The target is a bacterial transcriptional regulator, an HTH-type FeoC domain-containing protein, or possibly one domain of it. Its site spans parts of two helices and an adjoining loop, with charged residues beside a hydrophobic patch.

Target sequence: MLIAILSLFKERKTISLSDLSIHFKTDANAMQSMLNKLIDKDLIEHINFNCEGCSSGCKGCSFVNDKDIYKLKQHPV

The binder is an antibody Fv, with heavy (HC) and light (LC) chains each numbered sequentially.

Starting binder: VH: QVQLQQSDAELVKPGASVKISCKASGYNFTSHSMHWVKQKPEQGLEWIGYINTYNGDTKYNEKFKGKATLTADKSSSTAYMQLNSLTSEDSAVYFCKMGSSLYWGQGTTLTVSS VL: DIVMTQSQKFMSTSLGNRVSVTCKASQNVDDEFAWFQQKPGQSPKTLIYSFYTRHSGVPDRFTGSGSGTDFTLTINNVQSEDLAEYFCQQDFSVPLTFGGGTKLEIK

Predicted structure:
Amino acid sequence: MLIAILSLFKERKTISLSDLSIHFKTDANAMQSMLNKLIDKDLIEHINFNCEGCSSGCKGCSFVNDKDIYKLKQHPV
Amino acid sequence: QVQLQQSDAELVKPGASVKISCKASGYNFTSHSMHWVKQKPEQGLEWIGYINTYNGDTKYNEKFKGKATLTADKSSSTAYMQLNSLTSEDSAVYFCKMGSSLYWGQGTTLTVSS
Amino acid sequence: DIVMTQSQKFMSTSLGNRVSVTCKASQNVDDEFAWFQQKPGQSPKTLIYSFYTRHSGVPDRFTGSGSGTDFTLTINNVQSEDLAEYFCQQDFSVPLTFGGGTKLEIK
């Protein structure tokens, strides 16, 4: 299961918890547990969206509201 | 670069408690759990437990429940392990470890002697 | 608990040779394991972690292989600095468990 999740990240780069749960037909709690293992292994990372720091000059500030977003962690080749 | 700096060696008497620190630098302290490992001379390694440094949740090896207490301080990027009711069986080198298998601290030697 | 077994406690080799350190898990661990190197008087250093990933700064002469229950750390072109003890660890399930270690001696 973890290898399949990693393969999807290699394809899509960034994925939400919701999309992962749908893709793998797995409930959110079970999916979160697997993602936590991948984070602790330093293979993916959780993206913390916080637009509170946008200044008045923050044009085109687009952020993904209400989603837990994860991305593949880059490491040396 | 990632560094885990542990507190100095301890020489303590049986029945005492000790608190070993592990100060993290070179990464976001809350991004990975902190694990603790015991190594006795010429013996294997034993996993003690981990603390989720983001929310404080802990998981312990059953062998160390009641012996070890794991805490973390986000503001100082420091994890702690307290060992209670020390006996000679607790004499060992103790390591903190970033994540399940990424980086190790330098170790803290604990000697419990009467 | 998952038992990790390193059946050879001691191994001896010569400079430039290829050596293989083995580790067996008591059940399938889905390739969630690691190899550590520990030199005398030092803390362990991570060589290989989950899904055969080489850790940053580890020479490519160190490689991990295996499946499910049988794992191998291969050291090609053995160097004098490879004199160490090598441990495996599974991180598939708590409690995390370690192999008993394999001491590599270089003649």

Residues without a chain label belong to the target. At the start, HC Ser33 and HC His35 hydrogen-bond to Asp40, and HC His32 to Asp42. LC Glu32 forms salt bridges with Lys37 and Lys41, and LC Asp91 with Lys41. LC Phe51 rests against Ile3, Leu6 and Leu43.

All structures and binding effects here are computed, not measured. Each candidate is compared with the parent sequence, the best design up to that point.

## Candidate 1: HC 33

Provided HC serine 33 to alanine is present, the binder's hold on the target is predicted to loosen sharply. The serine hydrogen-bonds to Asp40 through both backbone and side chain, and the mutant has no reliable pose. Losing the hydroxyl probably weakens this anchor.

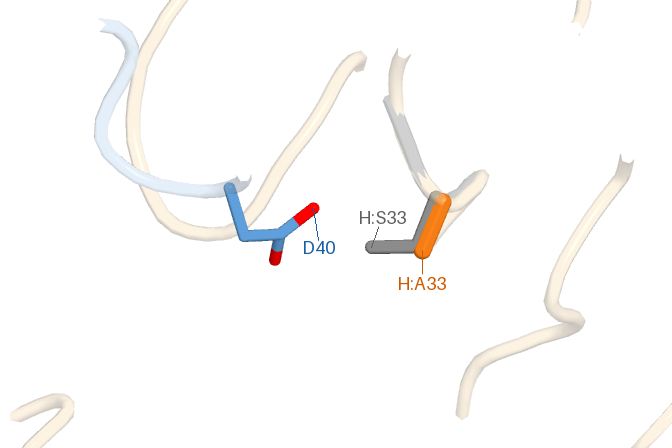
HC serine 33 to alanine near Asp40, overlaid on the parent pose, with the old side chain gray, the new one orange and target residues blue. Dashes in these pictures mark polar contacts in a single prediction; the text follows the consensus of the predictions, so the two can differ.

## Candidate 2: HC 32

Engineered into the parent sequence, HC histidine 32 to tyrosine is predicted to loosen binding. The histidine lies against Asp40 while bonding to Asp42. The longer tyrosine may fit less well, though its placement is uncertain.

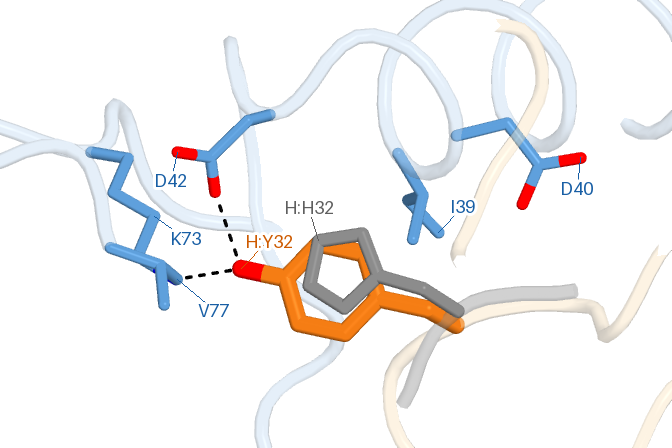
HC histidine 32 to tyrosine near Asp40 and Asp42.

## Candidate 3: HC 33, HC 52 and LC 53

This candidate carries HC serine 33 to alanine, HC asparagine 52 to tryptophan and LC threonine 53 to isoleucine, and is predicted to outperform the parent sequence. Where the asparagine had no stable contact, HC Trp52 lays its broad ring against Asn36, Ile39 and Asp40. HC Ala33 keeps the backbone bond to Asp40, LC Ile53 only grazes Leu43 and His75, and LC Asp91 adds a backbone hydrogen bond to Lys41. All three mutations carry forward, though this comparison cannot divide the credit.

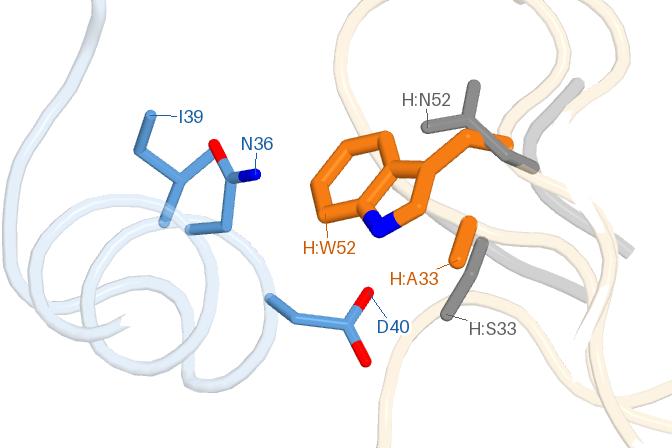
HC asparagine 52 to tryptophan and HC serine 33 to alanine near Asn36, Ile39 and Asp40.

## Candidate 4: HC 52

With HC tryptophan 52 to asparagine, the binder is expected to bind far less readily. The ring covering Asn36, Ile39 and Asp40 is gone, and no dependable pose emerges. This reversion isolates the tryptophan, whose packing appears essential alongside the other two mutations.

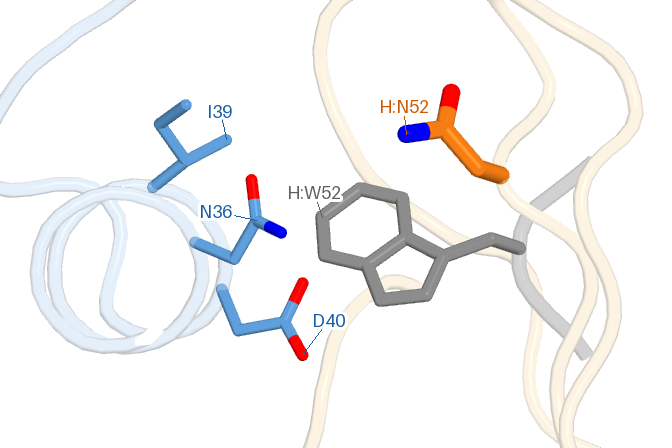
HC tryptophan 52 to asparagine near Asn36, Ile39 and Asp40.

## Candidate 5: HC 54

Provided HC tyrosine 54 to glycine is present, the modelled hold on the target tightens. Neither residue makes a lasting contact. Elsewhere, HC Val2 and HC Met98 now pack against the terminal Val77, and HC Tyr103 hydrogen-bonds to its backbone. The effect seems indirect, perhaps through reduced bulk or a more flexible CDR-H2. This becomes the parent sequence.

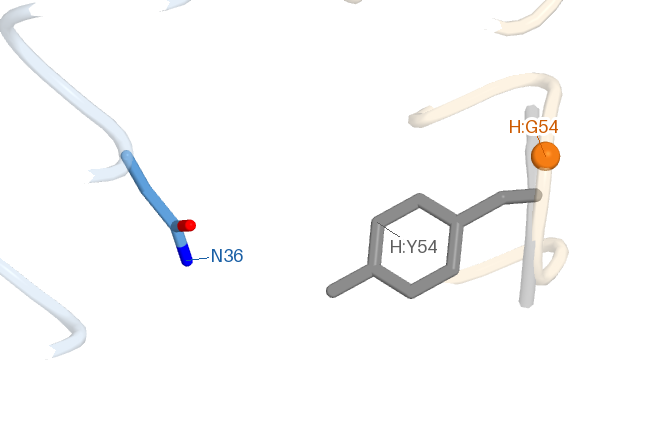
HC tyrosine 54 to glycine, with Asn36 drawn.

## Candidate 6: HC 32

Engineered into this parent sequence, HC histidine 32 to tyrosine weakens predicted binding. The tyrosine keeps a hydrogen bond to Asp42, adds one to Lys73 and packs against Ile39 and Asp42. However, it gives up the histidine's packing on Asp40 and bond to the Ile39 backbone, and the new Val77 contacts vanish. Those losses apparently outweigh the gains.

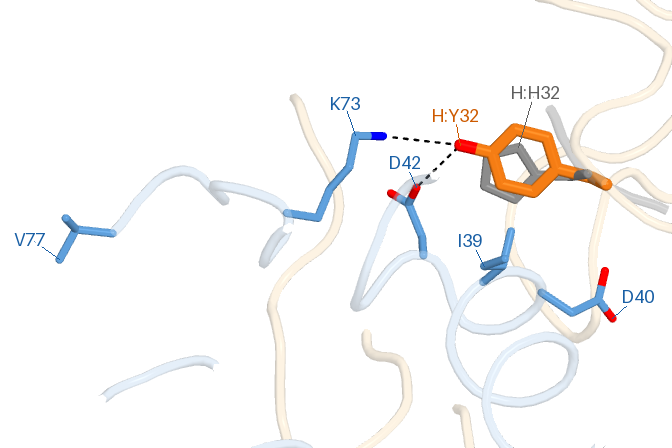
HC histidine 32 to tyrosine among Ile39, Asp40, Asp42, Lys73 and Val77.

## Candidate 7: LC 96

This candidate carries LC leucine 96 to tyrosine and roughly matches the parent sequence in predicted binding. Neither side chain in this CDR-L3 position engages the target consistently, which likely explains the indifference. The leucine stays.

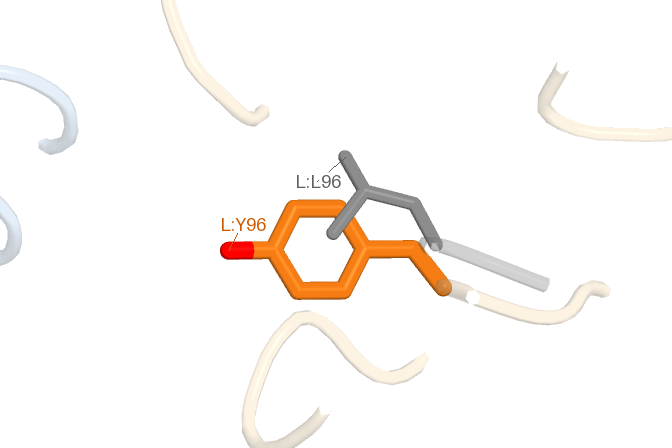
LC leucine 96 to tyrosine, with no target residue close enough to draw.

## Candidate 8: HC 98

With HC methionine 98 to leucine, the binder is expected to bind more readily. The methionine packs against Val77, whereas the leucine only brushes it and HC His32 gains contact with it. The shorter side chain may let Val77 settle against the histidine. The mutation carries forward.

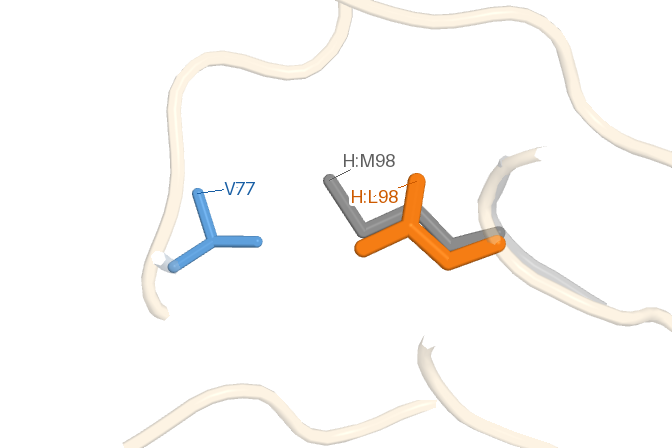
HC methionine 98 to leucine beside Val77.

## Candidate 9: HC 99, HC 100 and LC 51

Provided HC glycine 99 to arginine, HC serine 100 to glutamate and LC phenylalanine 51 to valine are present, the predicted hold loosens sharply. No convincing pose is found. In the parent, HC Gly99 skims Asp40, HC Ser100 binds it through backbone hydrogen bonds, and LC Phe51 covers Leu2, Ile3, Leu6 and Leu43. Crowding, charge repulsion at Asp40 and lost hydrophobic cover could each contribute.

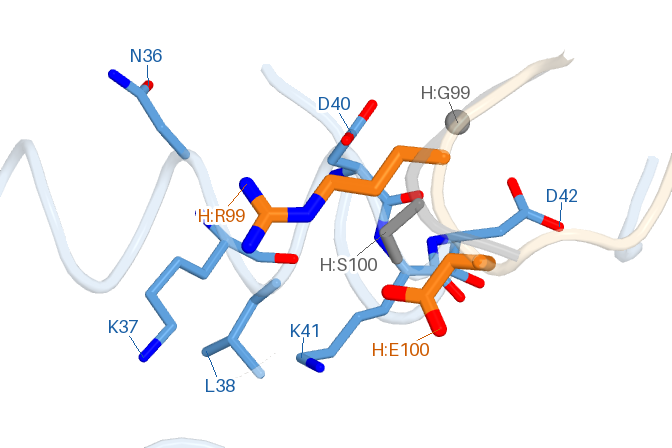
HC serine 100 to glutamate and HC glycine 99 to arginine near Asp40, Lys41 and Asp42, overlaid on the parent pose.

## Candidate 10: HC 27, HC 32 and HC 52

Engineered together into the parent sequence, HC tyrosine 27 to methionine, HC histidine 32 to arginine and HC tryptophan 52 to phenylalanine greatly weaken computed binding. HC Arg32 forms a salt bridge with Asp42, but leaves Asp40 and Val77 and brings positive charge near Lys73. HC Phe52 loses the tryptophan's packing, and HC Met27 the tyrosine's faint touch on Val77. HC Val2 and HC Tyr103 also release Val77. No single mutation can be blamed.

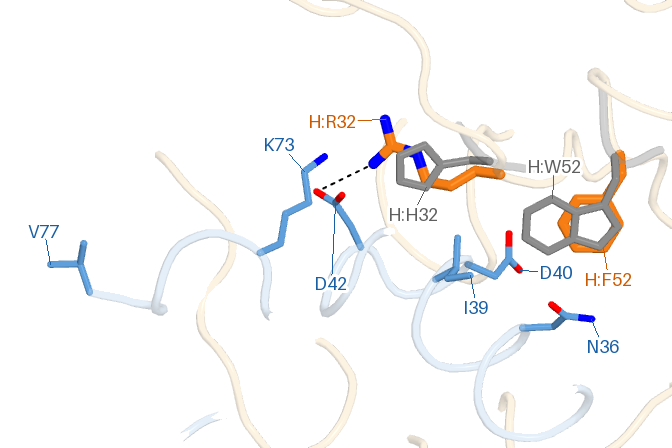
HC histidine 32 to arginine and HC tryptophan 52 to phenylalanine near Asn36, Ile39, Asp40, Asp42 and Lys73.

## Candidate 11: LC 51

This candidate carries LC phenylalanine 51 to histidine and falls far below the parent sequence in predicted binding. The histidine abandons Leu2, Ile3, Leu6 and Leu43, and neighbouring LC Ser50 loses its hydrogen bond and packing with Lys41. A smaller, polar ring seems a poor match for this hydrophobic patch.

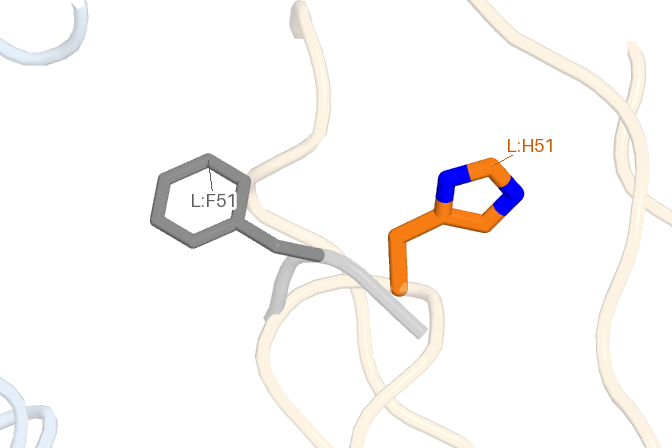
LC phenylalanine 51 to histidine, with the parent overlaid on the new pose and no target residue close enough to draw.

## Candidate 12: HC 32

With HC histidine 32 to tryptophan, the binder is expected to bind much less readily. The histidine touches Asp40, Asp42 and Val77, while the mutant cannot be placed with confidence. The double ring is probably too large for that space.

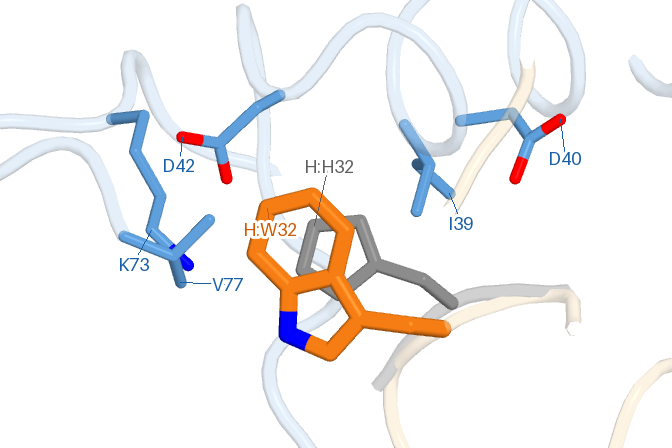
HC histidine 32 to tryptophan near Asp40, Asp42 and Val77, overlaid on the parent pose.

## Candidate 13: HC 32

Provided HC histidine 32 to tyrosine is present in the current parent sequence, the modelled hold loosens sharply. No reliable pose results. The penalty exceeds that on earlier parents, perhaps because the histidine now also supports Val77.

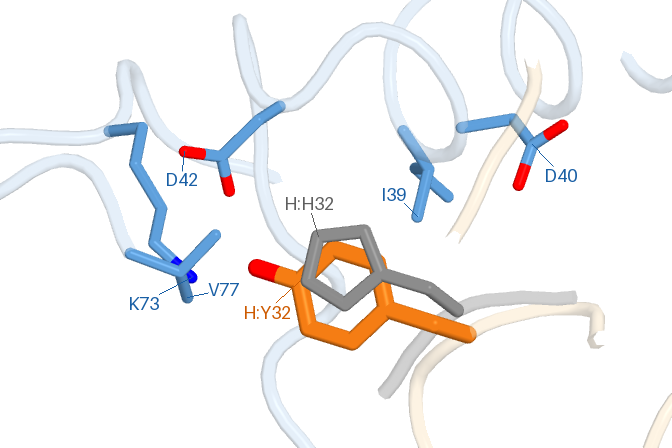
HC histidine 32 to tyrosine near Asp40, Asp42 and Val77, overlaid on the parent pose.

## Candidate 14: HC 33

Engineered into the parent sequence, HC alanine 33 to glutamine is predicted to loosen binding greatly. The glutamine keeps the backbone bond to Asp40 and adds packing there. Yet HC His35 loses its hydrogen bond to Asp40, HC Ser100 its backbone-to-backbone bond, and HC His32 its contact with Val77. The extra bulk seems to disrupt the network around the aspartate.

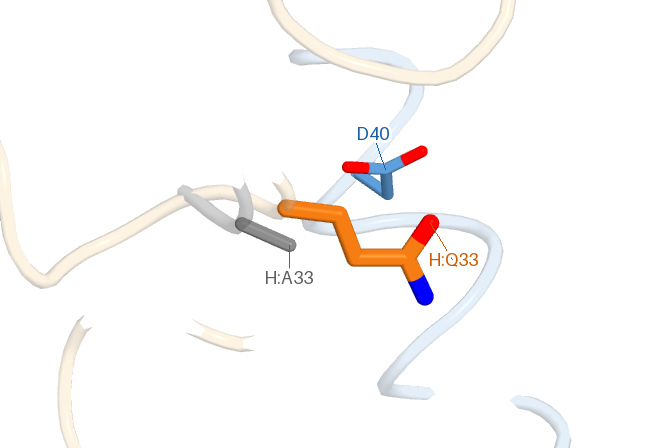
HC alanine 33 to glutamine beside Asp40.

## Candidate 15: HC 99, HC 100 and LC 51

This candidate carries HC glycine 99 to arginine, HC serine 100 to asparagine and LC phenylalanine 51 to leucine, and is predicted to underperform the parent sequence by a wide margin. Its pose is unresolved. Larger residues may crowd Asp40 even without an added negative charge, or leucine may cover the hydrophobic patch poorly; the effects cannot be separated.

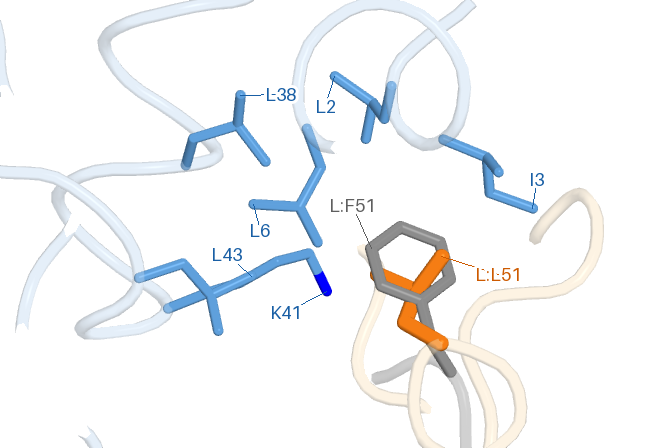
LC phenylalanine 51 to leucine near Leu2, Ile3, Leu6 and Leu43.

## Candidate 16: HC 100

With HC serine 100 to tryptophan, the binder is expected to bind far less readily. The backbone bonds to Asp40 give way to a glancing contact with Lys41. HC His32 stops packing on Asp40 and Val77, and HC Val2 leaves Val77. A bulky side chain likely keeps the CDR-H3 backbone from approaching closely.

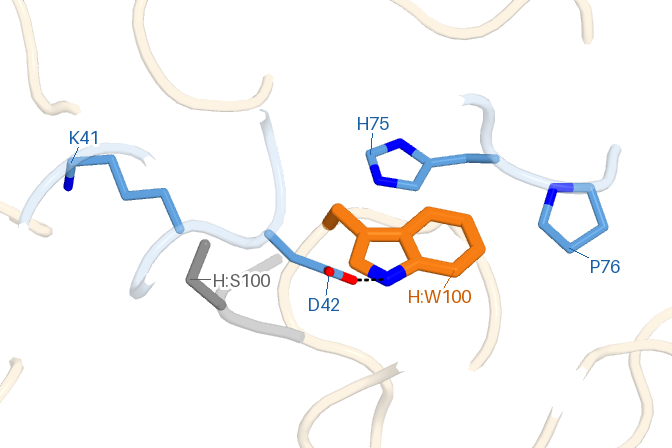
HC serine 100 to tryptophan near Lys41, Asp42, His75 and Pro76, with the parent overlaid on the new pose.

## The resulting design

Candidate 8 is the best overall, with a confidently modelled interface and much stronger predicted binding than the start. It carries HC Ala33, HC Trp52, HC Gly54, HC Leu98 and LC Ile53.

Final binder: VH: QVQLQQSDAELVKPGASVKISCKASGYNFTSHAMHWVKQKPEQGLEWIGYIWTGNGDTKYNEKFKGKATLTADKSSSTAYMQLNSLTSEDSAVYFCKLGSSLYWGQGTTLTVSS VL: DIVMTQSQKFMSTSLGNRVSVTCKASQNVDDEFAWFQQKPGQSPKTLIYSFYIRHSGVPDRFTGSGSGTDFTLTINNVQSEDLAEYFCQQDFSVPLTFGGGTKLEIK

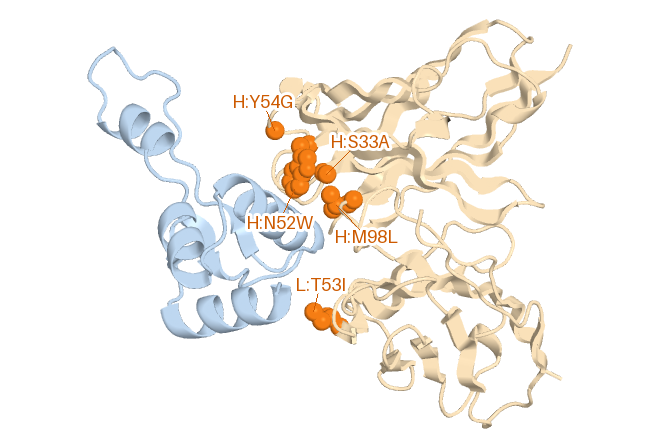
The final complex, with the target pale blue, the binder pale orange and side chains that differ from the start as orange spheres.

The predictions favor a close fit around Asp40: small residues at HC 33 and HC 100 whose backbones can bond to it, HC His35 as a further partner, and tryptophan at HC 52 covering Asn36, Ile39 and Asp40. Alanine at HC 33 fares well only with that tryptophan present. They favor histidine at HC 32 for Asp42, and glycine at HC 54 and leucine at HC 98, with Val77 held by HC Val2, HC His32 and HC Tyr103.

On the light chain, they favor phenylalanine at LC 51 for the hydrophobic patch. Acidic LC Glu32 and LC Asp91, facing the target's lysines, are retained but never varied. The changes to avoid are added bulk at HC 32, 33 or 100, a small replacement for HC Trp52, and a polar ring at LC 51.